# Designing a minibinder for Bartonella ribonuclease H

The target is ribonuclease H from Bartonella tribocorum, an enzyme that cuts the RNA strand of RNA–DNA hybrids.

Target sequence: MASQQKVVEIYTDGACSGNPGVGGWGAILRWNGHERELYGGNAHTTNNQMELMAAICALKALKEPCLVDLYTDSVYVRNGISKWIEGWKKNNWRTASKSPVKNMELWQTLEDACSCHAVRWHWVKGHAGHPENERADALARKAIAQYRENGRFPT

Starting sequence of the 91-residue minibinder: DRLRNKIIAYLEVIEQMADAAKHPVHRKLIRLIYQMVKRMFENGDDDMVVYEAAEAFLEEIDKLEKSGSDTITVEVEGETYTVSADELDNQ

Backbone model:
């Protein structure tokens, strides 16, 4: 049975109020005419960490192996996935100075989440105004706003 | 706000690229780019100009590993920004 994987489109973004500071992430999952919005955050984080969290959480929300078209405007995620992660794995997740790679646990979690699916990465330009990524950004900012009002992120 | 977060994210990427660079000339050049973009950001230059400069520099860094160049120049809003690895030592 060839090509019977479900195809899911995922659009992600991260945001921070202060960097580091209160941060949020947002994701839109689109499958077979259905759509799901996810968002969350962290009280002390960075924009790059929230970009990673958006991808991680969106992939983990999938209940079965999927073909995933994942759209991000994060140059940090792009360089990690495209250039750095294979070298990090070969060097036991340490830099040339023998320190652990920055955000090692988030990168490992992302790689694990990706291993459950067939992920195709789409690197979009952040200034170009892609509607779905702008919606994901709004979700990330919504998470921050909820934290500022209620002292907690959605579960 | 979003733009400032992107600039900080780009600075973090540039710094990590410098740490990963194998060629000493390229590593110095990338560190100079980091310092220039950071200085633009801290001096209160227009955030859009800083963002576009950082993005343009990132694209040139990607090309650098296939090139022998020791100088990178980008143009943003008609202004030219140049870094060269043969500049005087000043940190």
């Amino acid at each position: 049975m060839a090509s019977q994987q479900k195809v899911v489109e995922i659009y992600t973004d991260g945001a921070c109020s202060g960097n580091p500071g209160v941060g949020g992430w947002g994701a839109i999952l689109r499958w077979n005419g259905h759509e799901r919005e996810l968002y969350g955050g962290n009280a002390h984080t960075t924009n790059n960490q929230m970009e990673l969290m958006a991808a991680i959480c969106a992939l983990k929300a999938l209940k079965e192996p999927c073909l995933v078209d994942l759209y991000t405007d994060s140059v940090y995620v792009r360089n990690g996935i495209s250039k750095w992660i294979e070298g990090w794995k070969k060097n036991n997740w340490r830099t040339a100075s023998k320190s652990p790679v920055k955000n090692m646990e988030l990168w490992q979690t992302l790689e694990d989440a990706c291993s459950c699916h067939a992920v195709r990465w789409h690197w979009v330009k952040g200034h170009a105004g892609h509607p779905e990524n702008e919606r994901a950004d709004a979700l990330a900012r919504k998470a921050i706003a909820q934290y500022r009002e209620n002292g907690r992120f959605p579960t | 706000d979003r733009l400032r977060n992107k600039i900080i994210a780009y600075l973090e990427v540039i710094e990590q690229m410098a740490d990963a660079a194998k060629h000493p000339v390229h590593r110095k050049l990338i560190r100079l780019i980091y310092q220039m973009v950071k200085r633009m950001f801290e001096n209160g230059d227009d955030d859009m100009v800083v963002y576009e400069a950082a993005e343009a520099f990132l694209e040139e860094i990607d090309k650098l590993e296939k090139s022998g160049s020791d100088t990178i120049t980008v143009e943003v809003e008609g202004e030219t920004y140049t870094v060269s690895a043969d500049e005087l030592d000043n940190q």

The target site includes acidic residues (D13, E51, D73, D137), nonpolar and aromatic ones (V75, Y76, W84, W88), and basic ones (R78, K83, K102, K125, R141). The binder meets them with helices 1 and 3.

All structures and binding outcomes here come from computation rather than experiment. Each design is made from, and compared with, the baseline, meaning the best design so far. Substituted positions always belong to the binder.

## 1. Position 17

Problem: What does M to D at position 17 do? This helix 1 methionine only grazes target N79, K83 and W84.

Solution: The substitution is expected to enhance affinity greatly, and it enters the baseline. D17 hydrogen-bonds to target N79 and W84, rests against W84 and forms a salt bridge with K83. A short acid probably suits this cluster of hydrogen-bond donors and positive charge.

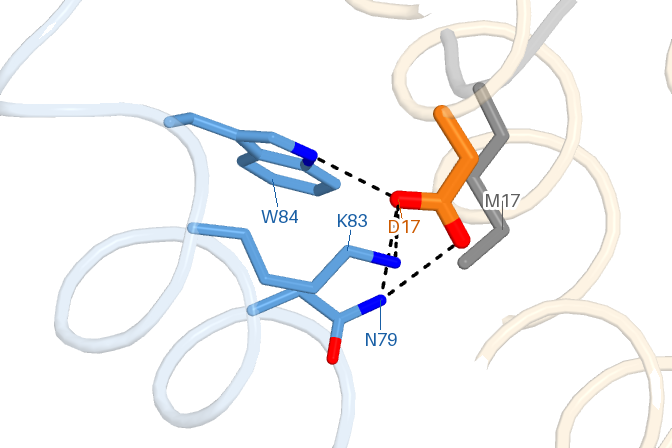
M to D at position 17 is shown with target N79, K83 and W84, with the old side chain gray, the new one orange and target residues blue. In every panel, a dashed line is a polar contact in that particular model; the discussion ignores those that don't recur across predictions.

## 2. Positions 17, 55 and 62

Problem: What follows from D to N at position 17, E to D at 55 and D to W at 62? D17 pairs with target K83; on helix 3, E55 skims H127 and D62 pairs with R78 and K83.

Solution: Reduced affinity is expected, so the baseline stays. N17 still makes hydrogen bonds, D55 pairs with target K125, and W62 lies against N79, S82 and K83. Losing the salt bridges to R78 and K83 is a plausible cause.

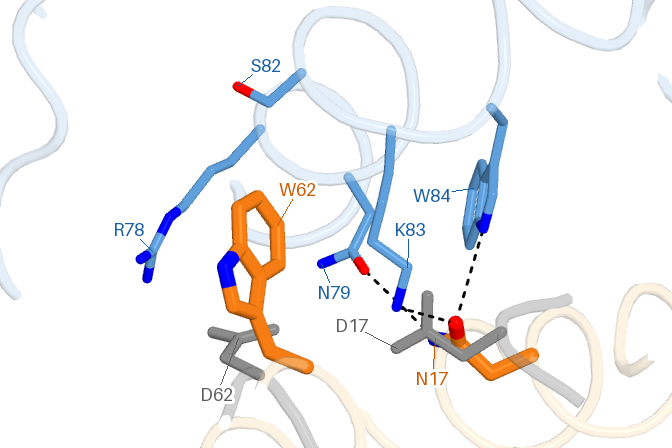
D to N at position 17 and D to W at 62 appear with target R78, N79, S82, K83 and W84.

## 3. Positions 2, 6 and 62

Problem: How does the binder fare with R to Y at position 2, K to R at 6 and D to E at 62? R2 pairs with target D137 near the like-charged R141, K6 brushes D73, and D62 bridges to R78 and K83.

Solution: Expected affinity is essentially unchanged, and the baseline is kept. Y2 hydrogen-bonds to target H127, R6 makes only light contact, and E62 retains the salt bridges. Conserving charge at 6 and 62 may explain the tolerance.

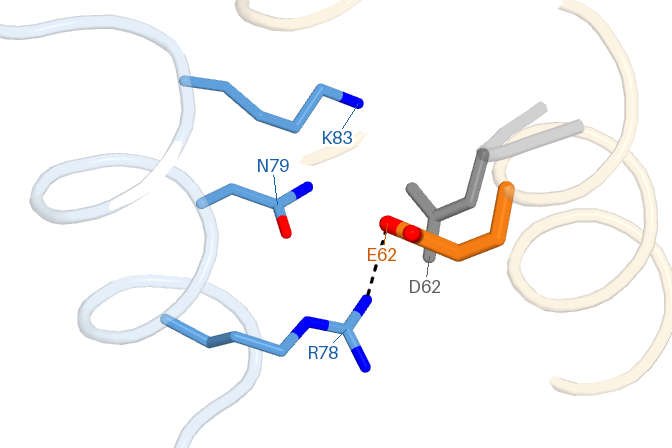
D to E at position 62 is shown beside target R78, N79 and K83.

## 4. Positions 5, 12 and 16

Problem: What about N to Y at position 5, E to M at 12 and Q to M at 16? N5 hydrogen-bonds to the target loop at C16 and N19, E12 hydrogen-bonds to N48, and Q16 lies against W84 and W88.

Solution: Together they are expected to reduce affinity sharply. No reliable bound arrangement emerges, so new contacts cannot be read. Tyrosine may crowd the loop, and methionine cannot replace glutamate's polar contact.

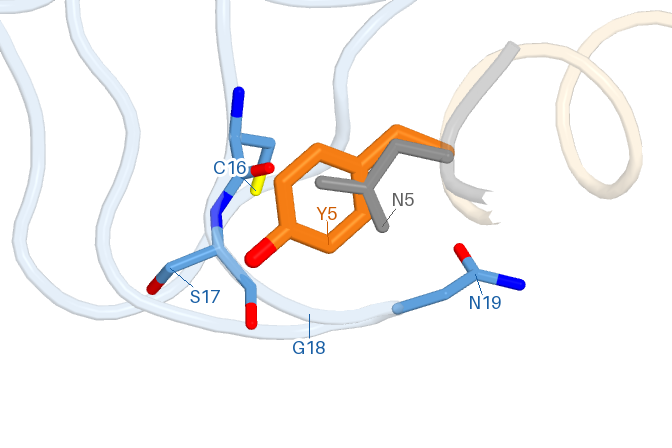
N to Y at position 5 is drawn with target C16, S17, G18 and N19.

## 5. Positions 5, 15 and 17

Problem: What happens with N to S at position 5, E to T at 15 and D to N at 17? N5 holds target C16 and N19, E15 has no consistent partner, and D17 engages N79, K83 and W84.

Solution: This set is expected to reduce affinity. S5 keeps the bond to target C16 but loses N19, T15 stays free, and N17 trades the K83 salt bridge for a hydrogen bond. The charge at 17 may matter, though its effect is not isolated.

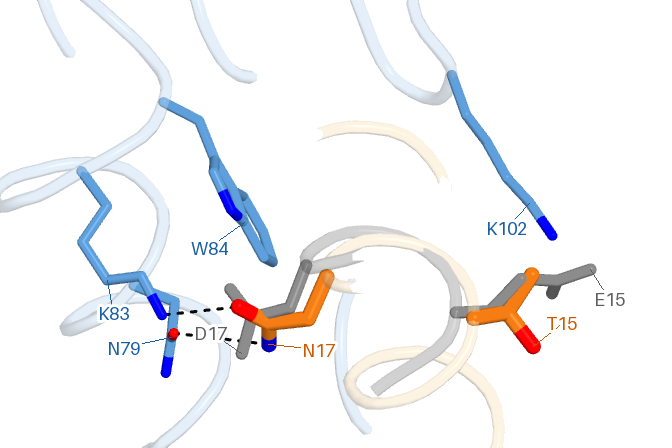
D to N at position 17 and E to T at 15 appear with target N79, K83, W84 and K102.

## 6. Positions 5, 13 and 55

Problem: How do N to L at position 5, V to Y at 13 and E to N at 55 play out? N5 bonds to the target loop, V13 nestles among target V75, Y76, N79 and W84, and E55 skims H127.

Solution: A large reduction in affinity is expected, and the binder cannot be placed with confidence. Leucine lacks asparagine's hydrogen-bonding side chain, and tyrosine may be too big for valine's space.

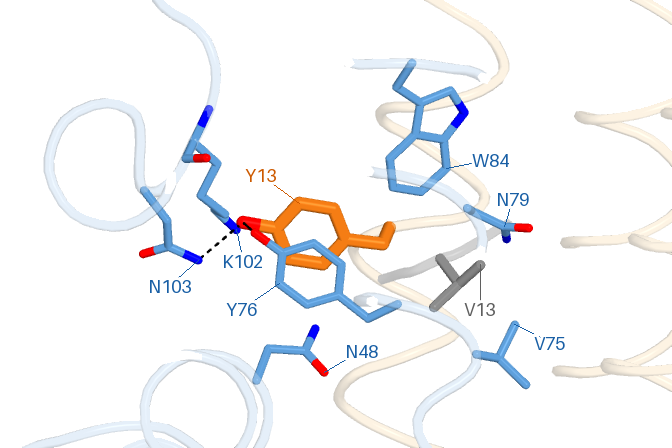
V to Y at position 13 is shown among target residues including V75, Y76, N79 and W84.

## 7. Positions 12 and 55

Problem: What comes of E to V at position 12 and E to Y at 55? E12 hydrogen-bonds to target N48, while E55 lightly touches H127.

Solution: The pair is expected to reduce affinity greatly. V12 meets target Y76, and Y55 contacts V75 and hydrogen-bonds to R78. The binder shifts, and its N5 and I8 lose target N19. The new contacts apparently cannot repay the losses at N48 and the loop.

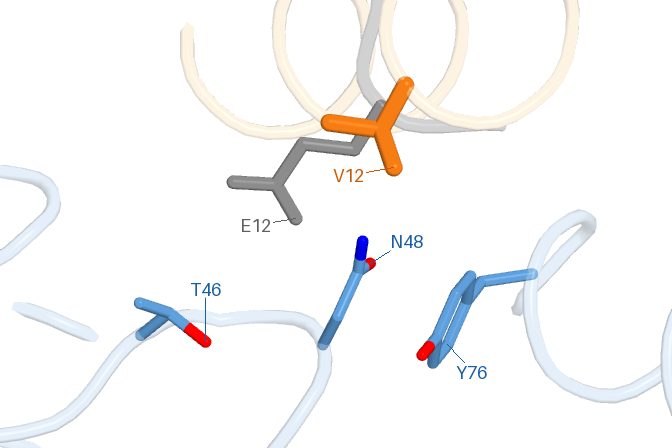
E to V at position 12 is drawn with target T46, N48 and Y76.

## 8. Positions 16 and 55

Problem: What is the effect of Q to I at position 16 and E to L at 55? Q16 rests on target W84 and W88, and E55 grazes H127.

Solution: Affinity is expected to stay about level, so neither is adopted. I16 lies against target Y76 and W84, and L55 against K125. Both positions seem to tolerate an aliphatic side chain.

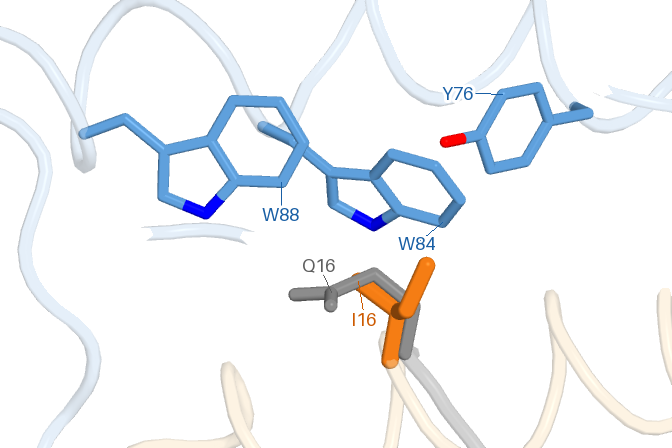
Q to I at position 16 appears beside target Y76, W84 and W88.

## 9. Positions 2, 13 and 20

Problem: Where do R to F at position 2, V to T at 13 and A to V at 20 lead? R2 sits by target D137 and R141, V13 contacts V75, Y76, N79 and W84, and A20 hardly reaches W84.

Solution: They are expected to enhance affinity slightly, and all join the baseline. F2 settles against target A15, C16, S17, R141 and I144, T13 keeps most of valine's contacts, and V20 reaches W84. Binder K6 also gains a salt bridge to target D13. Fuller packing and relief of repulsion from R141 may both contribute.

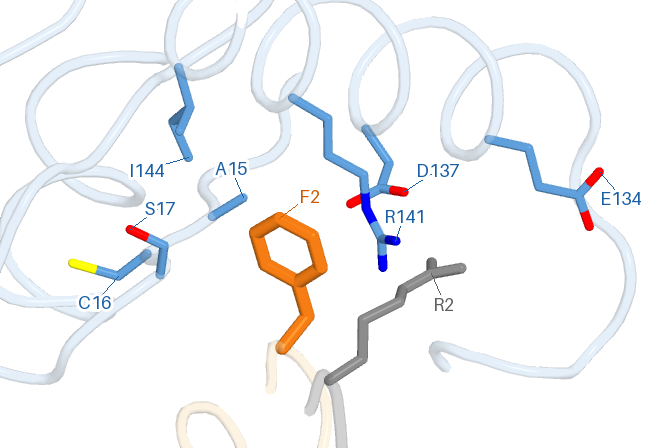
R to F at position 2 is shown with target residues including A15, C16, S17, D137, R141 and I144.

## 10. Positions 6 and 17

Problem: What do K to I at position 6 and D to L at 17 bring? K6 pairs with target D13, and D17 bonds to N79, K83 and W84.

Solution: Expected affinity is greatly reduced. I6 only brushes target N47, and L17 touches N79 and W84 without polar bonds. Nonpolar side chains probably leave the target's charges poorly compensated.

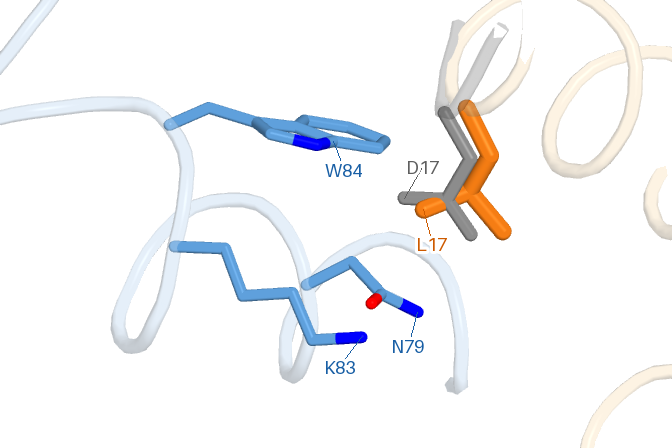
D to L at position 17 is drawn with target N79, K83 and W84.

## 11. Positions 9 and 16

Problem: How does the design respond to A to G at position 9 and Q to M at 16? A9 touches target N47 and hydrogen-bonds through its backbone to N48; Q16 lies on W84 and W88.

Solution: A slight enhancement of affinity is expected, and both are carried forward. G9 keeps the backbone bond, M16 covers the same tryptophans, and binder E12 gains a salt bridge to target K102. Flexible, nonpolar methionine may suit the rings, or glycine may let the helix seat differently.

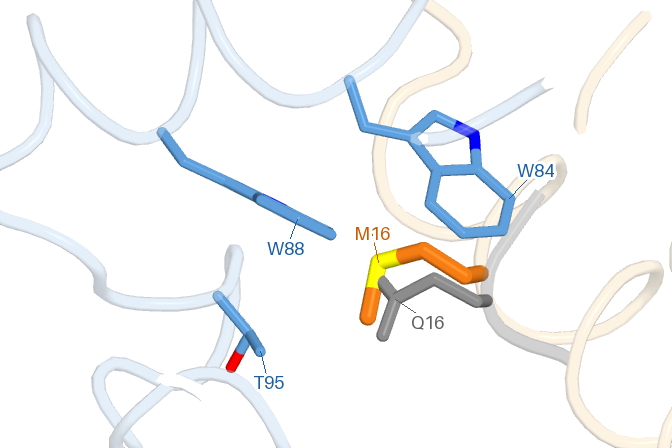
Q to M at position 16 appears with target W84, W88 and T95.

## 12. Positions 10, 52 and 67

Problem: What results from Y to L at position 10, E to K at 52 and S to T at 67? Y10 touches target V75 and hydrogen-bonds to the backbone of D73 and V75. E52 and S67, on helix 3, have no lasting target contact.

Solution: The combination is expected to enhance affinity and becomes the baseline. L10 keeps only the packing against target V75, K52 grazes H127, and T67 stays free. Binder Y51 and E55 gain packing against target G126 and K125, respectively. Helix 3 may sit better, but the contacts do not clearly explain the gain.

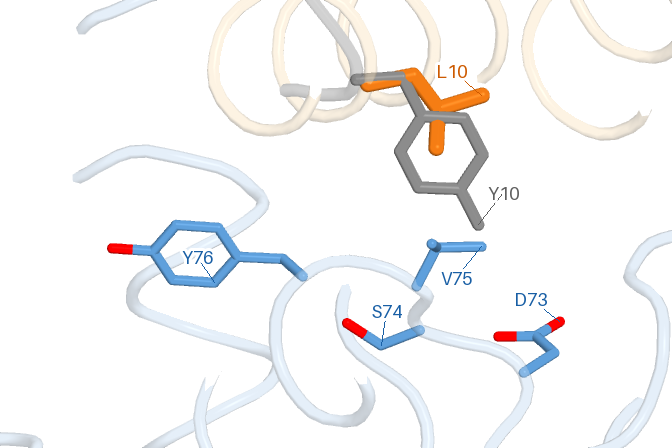
Y to L at position 10 is shown beside target D73, S74, V75 and Y76.

## 13. Positions 6, 17 and 55

Problem: What about K to Q at position 6, D to L at 17 and E to Y at 55? K6 now bonds to target D13, E51 and G14, D17 to N79, K83 and W84, and E55 contacts K125 and G126.

Solution: These are expected to reduce affinity steeply. Q6 hydrogen-bonds to target H127, L17 merely rests on W84, and Y55 meets V75 and K125. As in design 10, lost charge pairing at 6 and 17 is the likely cost.

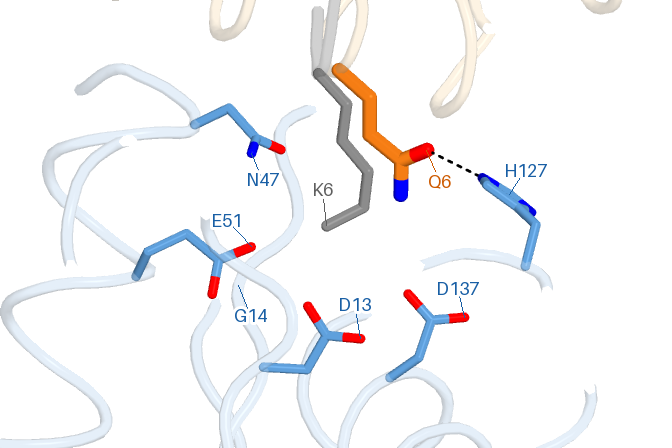
K to Q at position 6 is drawn with target D13, G14, N47, E51, H127 and D137.

## 14. Positions 2, 8 and 55

Problem: What follows from F to W at position 2, I to L at 8 and E to F at 55? F2 fits between target A15–S17, R141 and I144, I8 touches N19, and E55 contacts K125 and G126.

Solution: The expectation is reduced affinity. W2 leaves the target's A15–S17 stretch and lies against H127 and R141, L8 keeps N19, and F55 meets V75 and K125 but loses the G126 hydrogen bond. Tryptophan may be too large for phenylalanine's niche.

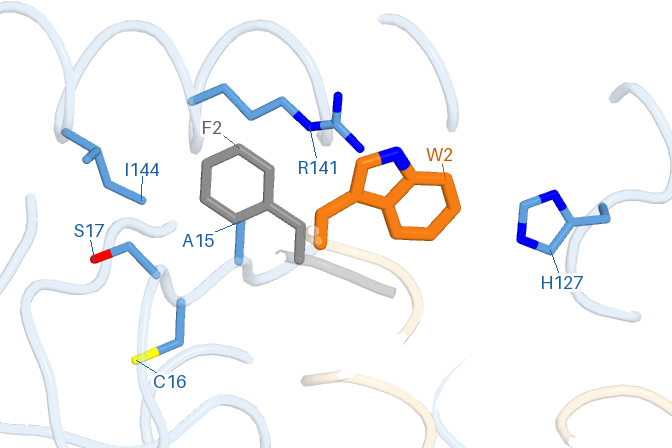
F to W at position 2 appears with target A15, C16, S17, H127, R141 and I144.

## 15. Positions 13, 19 and 59

Problem: How do T to R at position 13, D to L at 19 and E to Y at 59 fare? T13 sits among target V75, Y76, N79 and W84, D19 bonds to the A96 backbone, and E59 pairs with R78.

Solution: They are expected to reduce affinity greatly. The binder moves to another surface, with R13 near target H34 and R36, L19 against L62, K63 and E64, and Y59 unpartnered. Arginine probably overfills the original spot, although the lost acids may also matter.

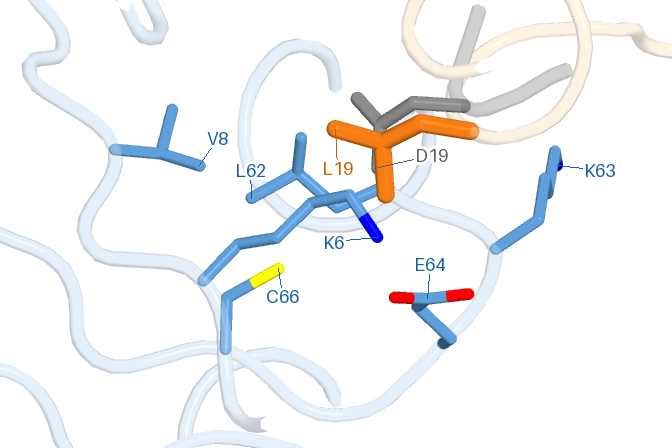
D to L at position 19 is shown near target L62, K63 and E64, with the old binder overlaid on the new pose.

## 16. Positions 1, 2 and 17

Problem: What happens with D to Y at position 1, F to E at 2 and D to F at 17? The terminal D1 brushes target C16, F2 fills its niche by R141 and I144, and D17 bonds to N79, K83 and W84.

Solution: Much reduced affinity is expected. Y1 takes over part of the niche, E2 lies near the like-charged target D137, and F17 keeps its neighbours without polar bonds. Repulsion and the loss of aspartate plausibly add together.

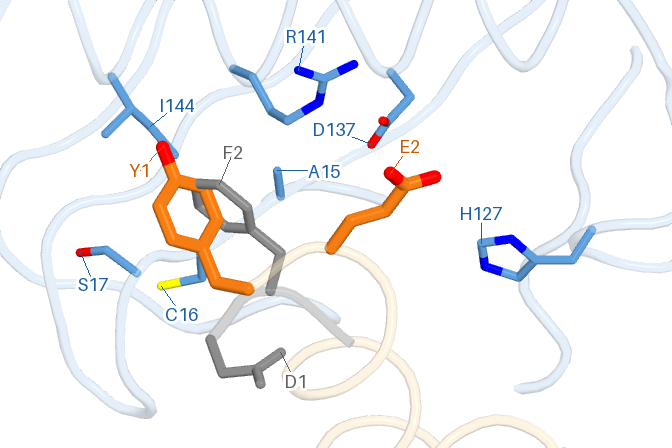
F to E at position 2 and D to Y at 1 appear with target residues including S17, H127, D137, R141 and I144.

## What this target wants from a binder

Design 12 is the best overall and is expected to enhance affinity greatly over the start. It combines the substitutions of designs 1, 9, 11 and 12.

Final sequence: DFLRNKIIGLLETIEMDADVAKHPVHRKLIRLIYQMVKRMFENGDDDMVVYKAAEAFLEEIDKLEKTGSDTITVEVEGETYTVSADELDNQ

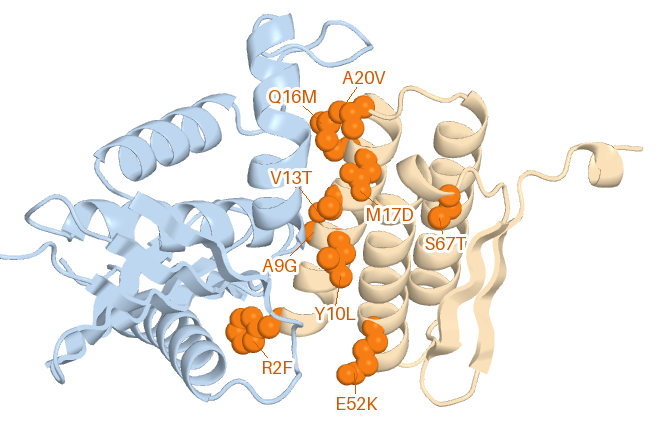
The final complex shows the target in pale blue, the binder in pale orange and side chains that differ from the start as orange spheres.

The predictions most clearly favor aspartate at binder position 17, facing target N79, K83 and W84; it is the only substitution tested alone. Grouped substitutions suggest that helix 1 also wants a positive charge at 6 for target D13 and E51, asparagine at 5 for the C16 backbone, and glutamate at 12 for N48 and K102.

Around these polar contacts, the favored packing comes from phenylalanine at 2, a tiny residue at 9, leucine at 10 and compact threonine or valine at 13, with methionine at 16 and valine at 20 against target W84. On helix 3, M48 and Y51 cover target H127, L58 covers V75, and acids at 59 and 62 complement the R78 and K83 patch.

The predictions disfavor designs that remove the charges at 6, 12 or 17, put bulky residues at 5 or 13, place tryptophan or glutamate at 2, or carry an aromatic ring at 55. Most of these substitutions come in combination, so their individual costs remain uncertain.